A tryptophan on a β-strand, with charged residues and a loop nearby, marks the site studied here. The target is a putative ATP-dependent zinc protease domain-containing protein from Verrucomicrobiota, possibly just one domain of it, and the binder is a nanobody.

Target: MKPLTTIGWREWASLPEWDIEIRAKADTGARSSAVDCSSIEELPDNRVRFTMRLSRKTNLNMTLEAPIAMRKHVRSSTGHGRDRLFVETTLRLGGREKKILISLTCRKRMIHRMLLGREALSGDFVVDSSVDHWATPRKRKKSK

Starting binder: EVQLVESGGGLVQAGGSLRLSCVASGITLGYFVTAWYRQPPGNERDWVATIFDEETDYADSVKGRFTVSRDNAKNTLYLQMNSLEPEDTATYYCWDLRAEIWGQGTLVTVSS

Here is the predicted structure of the unmutated complex.
Amino acid sequence: MKPLTTIGWREWASLPEWDIEIRAKADTGARSSAVDCSSIEELPDNRVRFTMRLSRKTNLNMTLEAPIAMRKHVRSSTGHGRDRLFVETTLRLGGREKKILISLTCRKRMIHRMLLGREALSGDFVVDSSVDHWATPRKRKKSK
Amino acid sequence: EVQLVESGGGLVQAGGSLRLSCVASGITLGYFVTAWYRQPPGNERDWVATIFDEETDYADSVKGRFTVSRDNAKNTLYLQMNSLEPEDTATYYCWDLRAEIWGQGTLVTVSS
Repeated sequence: MKPLTTIGWREWASLPEWDIEIRAKADTGARSSAVDCSSIEELPDNRVRFTMRLSRKTNLNMTLEAPIAMRKHVRSSTGHGRDRLFVETTLRLGGREKKILISLTCRKRMIHRMLLGREALSGDFVVDSSVDHWATPRKRKKSK
Repeated sequence: EVQLVESGGGLVQAGGSLRLSCVASGITLGYFVTAWYRQPPGNERDWVATIFDEETDYADSVKGRFTVSRDNAKNTLYLQMNSLEPEDTATYYCWDLRAEIWGQGTLVTVSS
């Protein structure tokens, strides 16, 4: 059994299969993880093309294609339903790697471009809400 | 293959300033996450500052005194350190998130 890694309420995460780095907020109030997209286009053969917003300050973004790993019907408070598409990728954070599911959303002016939900956090991470950058590797010496 | 080389450290009196450089080779810094850490004598490595694209963040202990910046034409990360205090004495390291590598470090000694 691996010990849990402590992370702060926000961290820089890597998605190495896509060669991107993204600011992620730990969101223990959400079951699923999410990324902010400027566009989402379903393609034939159960694939999706999506453009991720990476920076708060600039137009930095990345356009990717991936298989749709899951669909989830989501209702708004007014009863209006839409399918939310999920893709799978590898999360690297705090010296750990794990496969996670990420929902694709179009949100306007999100402060944090990625949210890590309980499915991504459980089993691997503990969130310390009083700190950030905790998961960045700090160990150089072995224990005392 | 991929290397980060820090320079600019030295001995400085309290209240003084230094500018550290971290030159990258074998990898293009670009907009990716690069950070400064420091290791005071006999202590663990502590985070100092991070830059991603045009976003910068600082540890509380250096906020307002230190400025991180990047020159993509020179593939170089900088740390401007002003109003130095004896507790800033440490070996300063450059770190790249994507490559997960450290530089060899540059020693800064601040005398009172």

All structures and binding effects are computed and would need testing in the laboratory. Numbering runs sequentially along each chain, without an antibody scheme. Every mutation is in the binder, and each mutant is made from and compared with the working design, the best so far.

## Mutant 1

Would Y31F/F32L/F52I/E100G be expected to raise or lower binding?

Result: Lower it sharply, most likely. The mutant cannot be placed reliably on the target. In the starting binder, CDR1's Y31 and F32 touch target L60 and E21, CDR2's F52 nestles among target W12, L54, S55 and L60, and CDR3's E100 pairs with target R92. Smaller side chains may leave gaps, though no single mutation can be blamed.

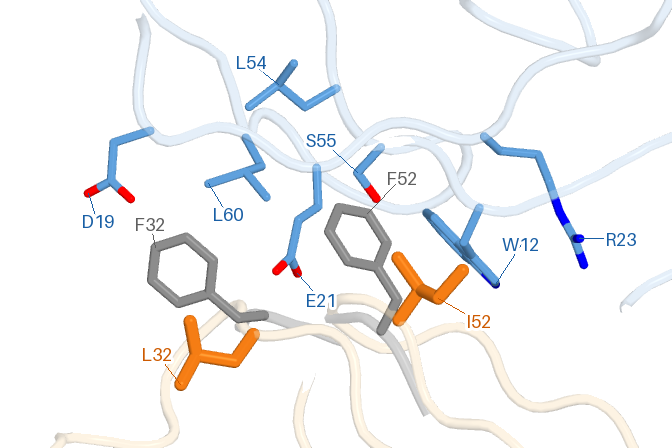
F52I and F32L are overlaid on the earlier pose near target W12, E21 and L60, with old side chains gray, new ones orange and target residues blue. Only one of the repeated predictions is pictured each time, with dashes for its possible hydrogen bonds; some don't hold up in repeat predictions, and the text doesn't count them.

## Mutant 2

What happens to predicted affinity when Y31E/D53T is introduced?

Result: It falls steeply, and no dependable binding mode emerges. Binder D53, in CDR2, hydrogen-bonds to target S55 and T58, which threonine may fail to reproduce. Y31E also puts a charge where a ring meets the nonpolar target L60.

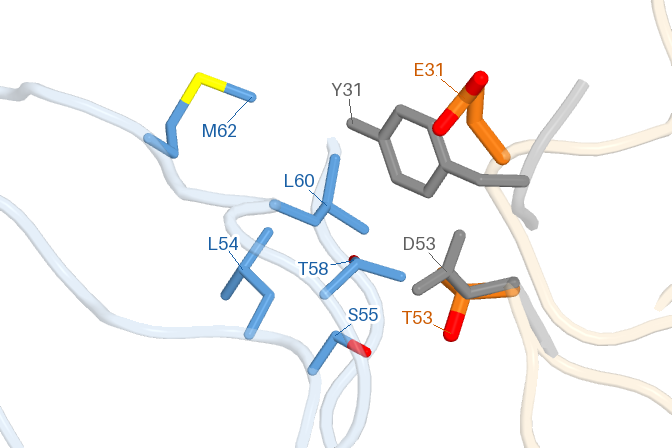
D53T and Y31E are overlaid on the earlier pose beside target S55, T58 and L60.

## Mutant 3

A colleague expects T50Y/D53K to bind more poorly than the working design. Does the prediction agree?

Result: Yes, by a wide margin, and the binder's position becomes uncertain. CDR2's T50 only grazes target W12 and H133, but tyrosine may be too large there. Lysine cannot accept hydrogen bonds from target S55 and T58 as aspartate can.

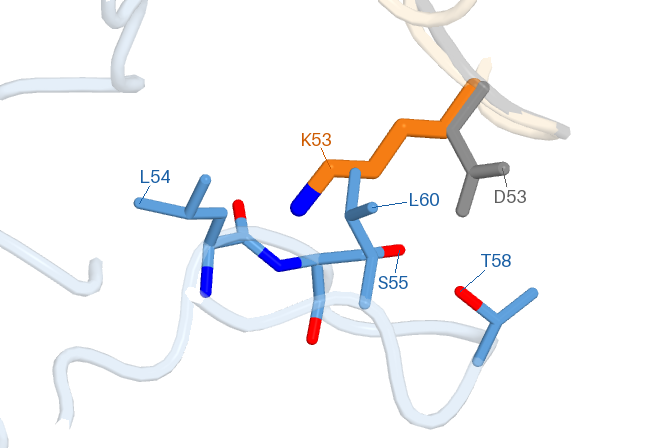
D53K is overlaid on the earlier pose beside target S55, T58 and L60.

## Mutant 4

Is F32A/D53M/D57S/E100W a predicted gain, loss or neutral change?

Result: A large loss, with no trustworthy complex. Three acidic side chains go at once: D53 with its hydrogen bonds, CDR2's D57 with its salt bridges to target R10 and R23, and E100, the partner of target R92. The ring against target E21 goes too, so the causes cannot be separated.

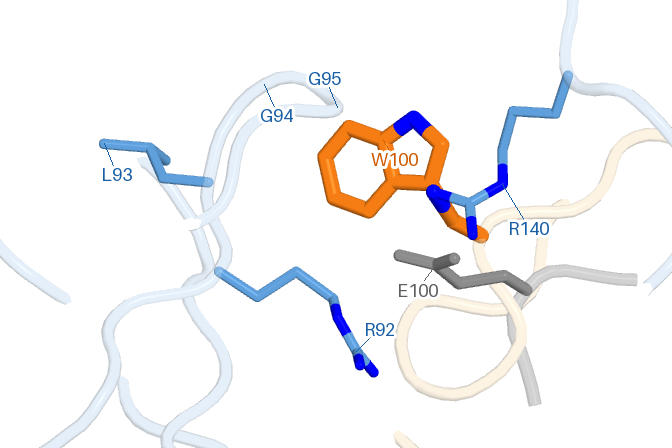
E100W is shown near target R92 and R140.

## Mutant 5

Should L97F/R98K strengthen or weaken modelled binding?

Result: Strengthen it, and this becomes the working design. In CDR3, L97 touches target W12 and E21, while its replacement F97 rests on W12. K98 trades a backbone hydrogen bond to target E21 for a salt bridge with target D19. Aromatic contact and charge pairing may both help, evidently outweighing the lost contacts of Y31 and F32 and the backbone bond from CDR1's V33 to target E21.

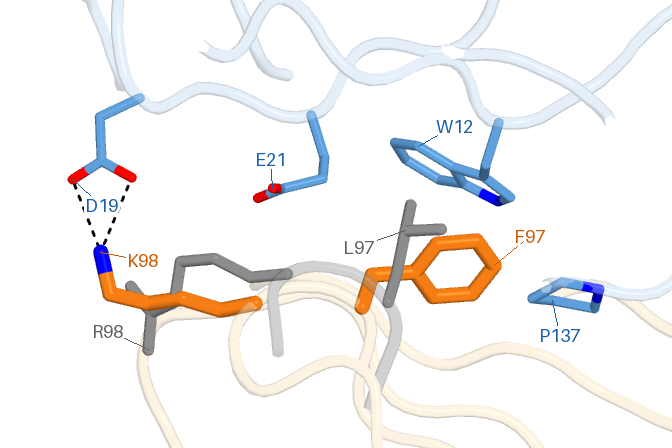
L97F and R98K are shown with target W12, D19 and E21.

## Mutant 6

How does computed affinity respond to F32Y/V33T/E55D/K98R?

Result: It drops sharply, leaving no credible arrangement. V33T puts a hydroxyl where valine lies against target W12, and K98R replaces the partner of target D19. F32Y alters a ring that just brushes target E21, while E55D shortens a CDR2 side chain bonded to target S55 and the R56 backbone. Any could contribute.

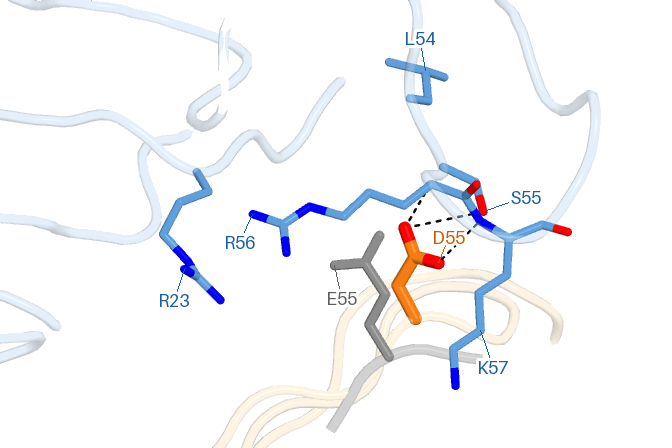
E55D is shown beside target S55, R56 and K57.

## Mutant 7

Is a colleague right that F32Y/E55D/D57E/E100Q should bind more weakly?

Result: No, it is predicted to bind more strongly and becomes the working design. Y32 gains a hydrogen bond to target D19, and D55 bonds to the backbone of target R56 and K57. E57 keeps the salt bridge to target R23, loses that to R10 and adds a hydrogen bond to W12. Q100 gives up contact with target R140 and only skims P137. Binder Y31 and V33 recover their lost contacts.

Mutant 6 shares F32Y/E55D, so suspicion there shifts toward V33T or K98R, unless D57E/E100Q compensates here.

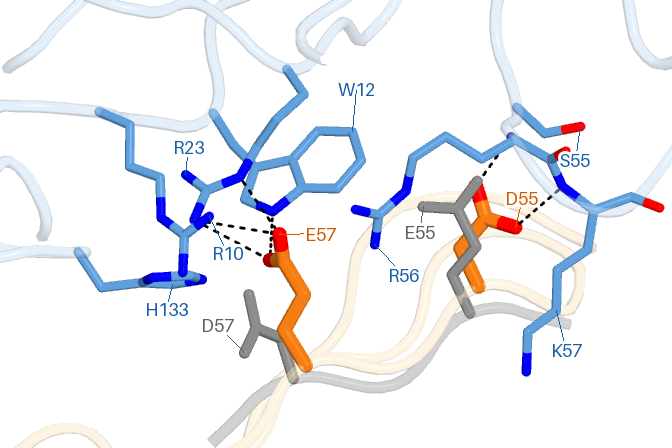
E55D and D57E are shown with target W12, R23, R56 and K57.

## Mutant 8

Label E57N/F97N as a gain, loss or neutral change in expected binding.

Result: A heavy loss, without a reliable fit. N57 lacks the charge to pair with target R23. A small, polar N97 probably cannot replace the ring now spread across target W12, A13, S14 and E21.

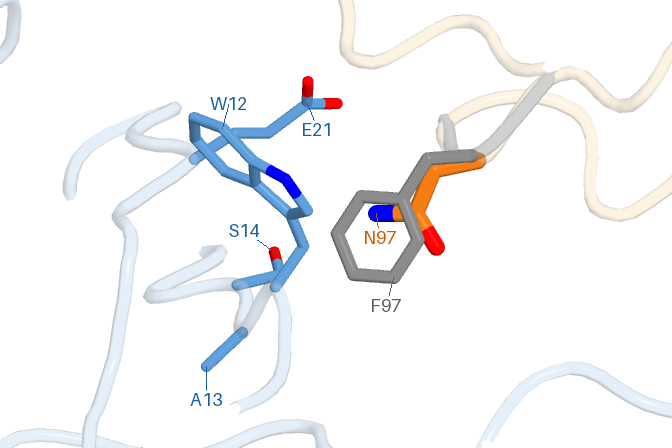
F97N is overlaid on the earlier pose by target W12, A13, S14 and E21.

## Mutant 9

Would Y32F/K98R be expected to raise or lower binding?

Result: Lower it, most likely. F32 still meets target E21 but has no hydroxyl to bond with target D19, and R98 merely brushes D19 where lysine forms a salt bridge. Binder W47 and T50 also lose hydrogen bonds to target H133. The pattern suggests that D19 is a useful anchor.

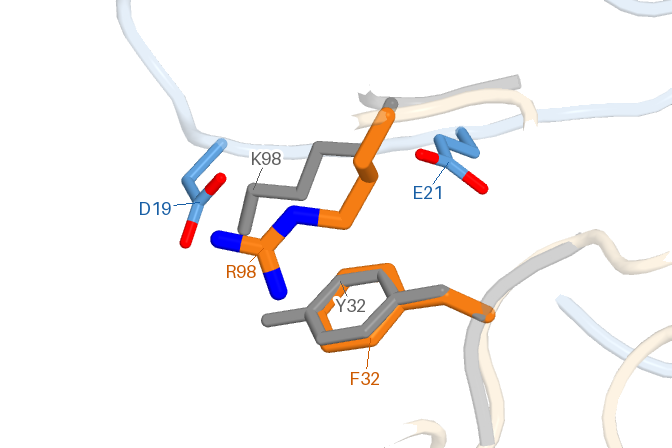
Y32F and K98R are shown beside target D19 and E21.

## Mutant 10

What happens to modelled affinity with T50K/E57Y?

Result: It plunges, and the binder finds no convincing position. In the working design, T50 sits against target W12 and hydrogen-bonds to H133. Lysine may crowd that spot, while Y57 removes the negative charge facing target R23.

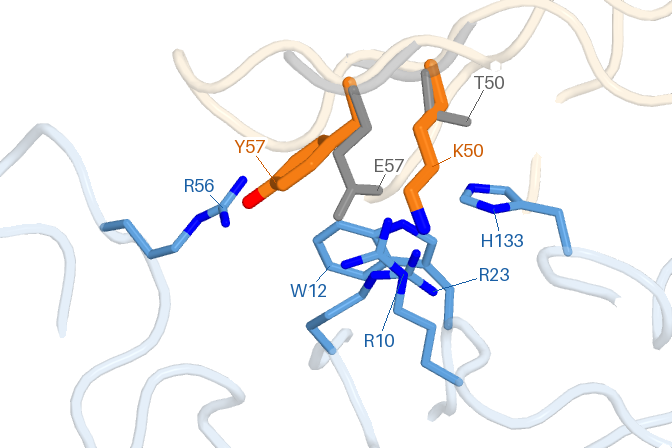
E57Y and T50K are overlaid on the earlier pose near target W12, R23 and H133.

## Mutant 11

A colleague suspects that Y32D/D55R weakens binding. Do the calculations agree?

Result: Yes, they predict far weaker binding and no settled complex. Both mutations may set like charges together: D32 near target D19 and E21, and R55 near target R56 and K57. The hydrogen bonds made by Y32 and D55 are at risk as well.

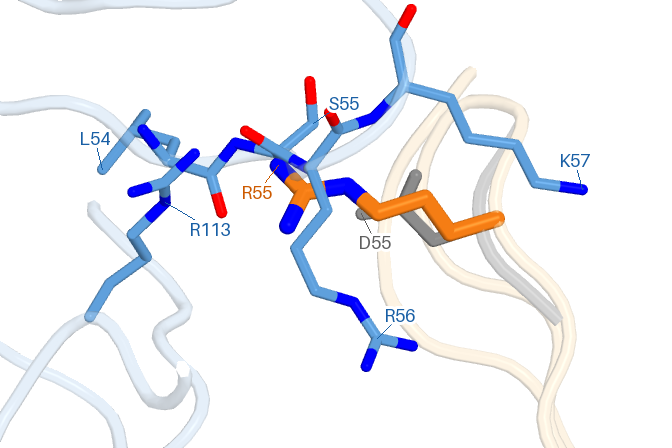
D55R is overlaid on the earlier pose beside target S55, R56 and K57.

## Mutant 12

Does V33W/F97E count as a predicted gain, loss or neutral change?

Result: A large loss, with the placement unresolved. V33 and F97 both lie against target W12 and E21. Tryptophan may overfill the valine's space, and E97 swaps a nonpolar ring for a charge that target E21 could repel.

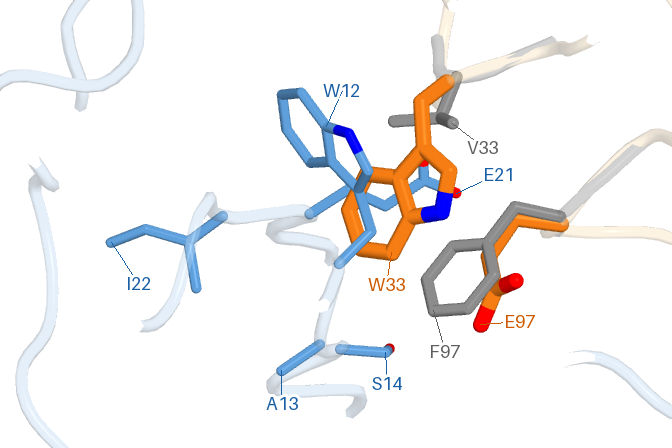
F97E and V33W are overlaid on the earlier pose by target W12, S14 and E21.

## Mutant 13

Should Y31A/F52H strengthen or weaken modelled binding?

Result: Weaken it greatly. H52 still reaches target W12, L54 and S55, but neither it nor A31 holds target L60. Binder V33 also loses its backbone bond to target E21. Uncovering the leucine plausibly costs more than is won by E57's added links to target R10 and H133.

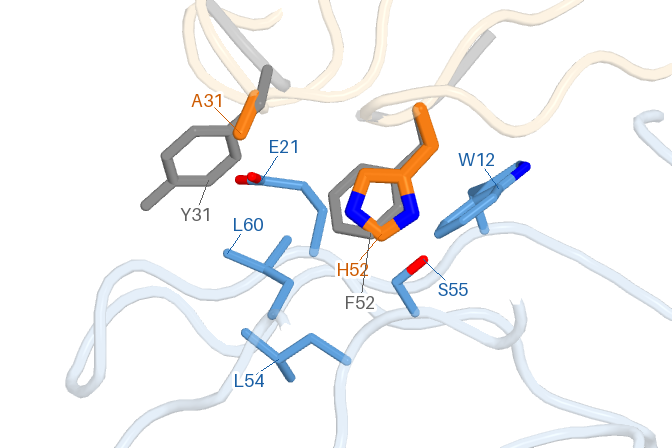
F52H and Y31A are shown with target W12, L54 and L60.

## Mutant 14

How does computed affinity respond to G30D/A99H?

Result: It rises, and this becomes the working design. Neither position 30 in CDR1 nor 99 in CDR3 touches the target consistently, before or after, and binder T50 loses some contact with target H133. The contacts do not explain the gain.

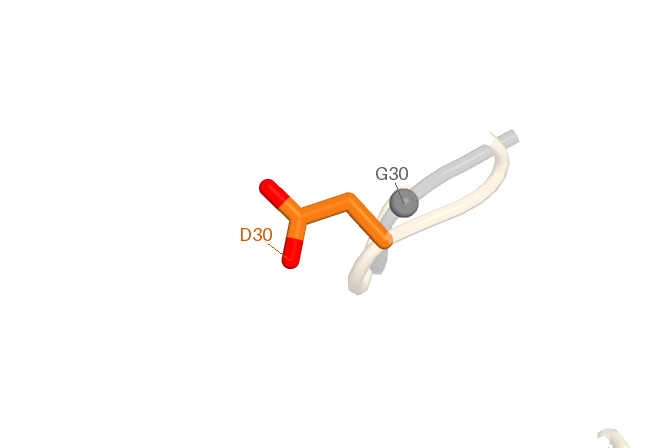
G30D is shown with no target residue close enough to draw.

## Mutant 15

A colleague thinks T50F/E57Y should bind more poorly. Is that the prediction?

Result: Yes, far more poorly, with no dependable docking. F50 cannot make threonine's hydrogen bond to target H133, and Y57 cannot form the salt bridges E57 now makes with target R10 and R23. Mutant 10 also carries E57Y, but both enlarge position 50, so the cause stays open.

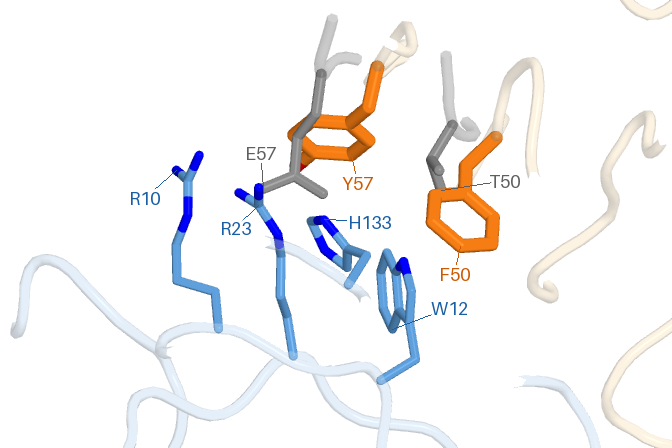
E57Y and T50F are shown with target R10, W12, R23 and H133.

## Mutant 16

Label Y32L/E54T/D55E/F97Y as a gain, loss or neutral change in expected binding.

Result: A large loss, and the complex is ill-defined. Leucine cannot hydrogen-bond to target D19, and Y97 adds a hydroxyl to the ring beside target W12. E54T and D55E reshape CDR2 where it meets target S55 through T58. Earlier working designs carry E55, so it is an unlikely sole cause.

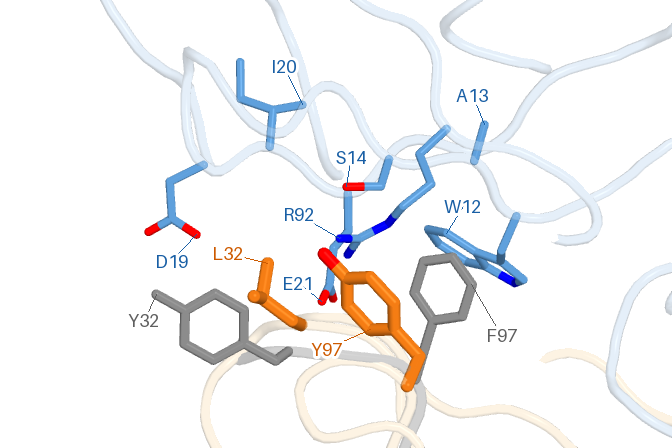
F97Y and Y32L are overlaid on the earlier pose near target W12, D19 and E21.

## Mutant 17

Would Y31V/D53H/W95Y/K98R be expected to raise or lower binding?

Result: Lower it greatly, most likely. V31 loses target L60, and H53 touches L60 but drops the hydrogen bonds to target S55 and T58. CDR3's Y95 still meets target T136 and P137, and R98 keeps the salt bridge to target D19, although Y32's bond to D19 disappears. The damage probably centers on positions 31 and 53.

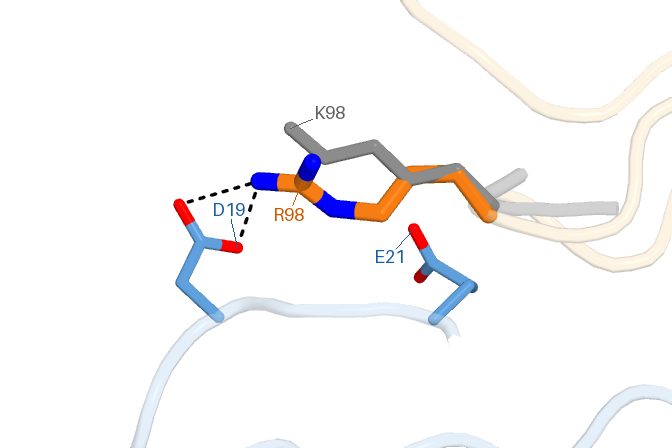
K98R is shown beside target D19 and E21.

## What this target wants

The best design is mutant 14, carrying G30D/F32Y/E55D/D57E/L97F/R98K/A99H/E100Q. Its predicted binding is far better than the starting binder's, with moderate confidence in the modelled interface.

Final binder: EVQLVESGGGLVQAGGSLRLSCVASGITLDYYVTAWYRQPPGNERDWVATIFDEDTEYADSVKGRFTVSRDNAKNTLYLQMNSLEPEDTATYYCWDFKHQIWGQGTLVTVSS

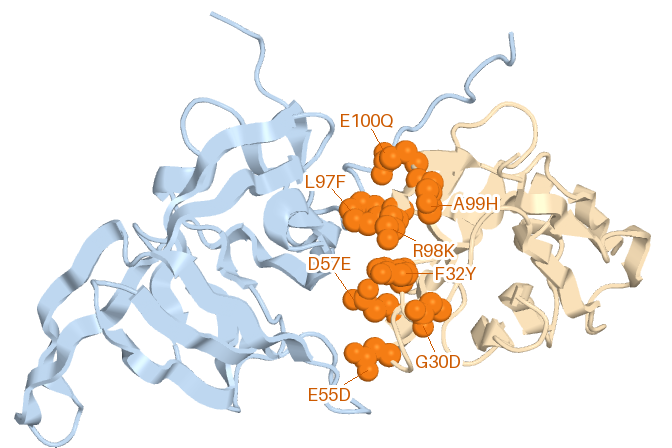
The final complex shows the target in pale blue, the binder in pale orange and the changed side chains as orange spheres.

The predictions favor nonpolar cover for target W12 and L60, supplied by aromatic Y31, F52 and F97 and a compact V33. Around this core they favor matched polar groups: Y32's hydroxyl and K98's charge for target D19, D53 and D55 for the target loop from S55 to T58, and an acid at 57 for target R10 and R23. Binder W47 and a small T50 meet target H133, while Y37, W95 and W102 lie against target T136.

The predictions argue against shrinking those rings, adding bulk at 33 or 50, removing the acid at 53 or 57, and placing like charges together at 32 or 55. Because every mutant combines mutations, these preferences remain inferences about individual positions.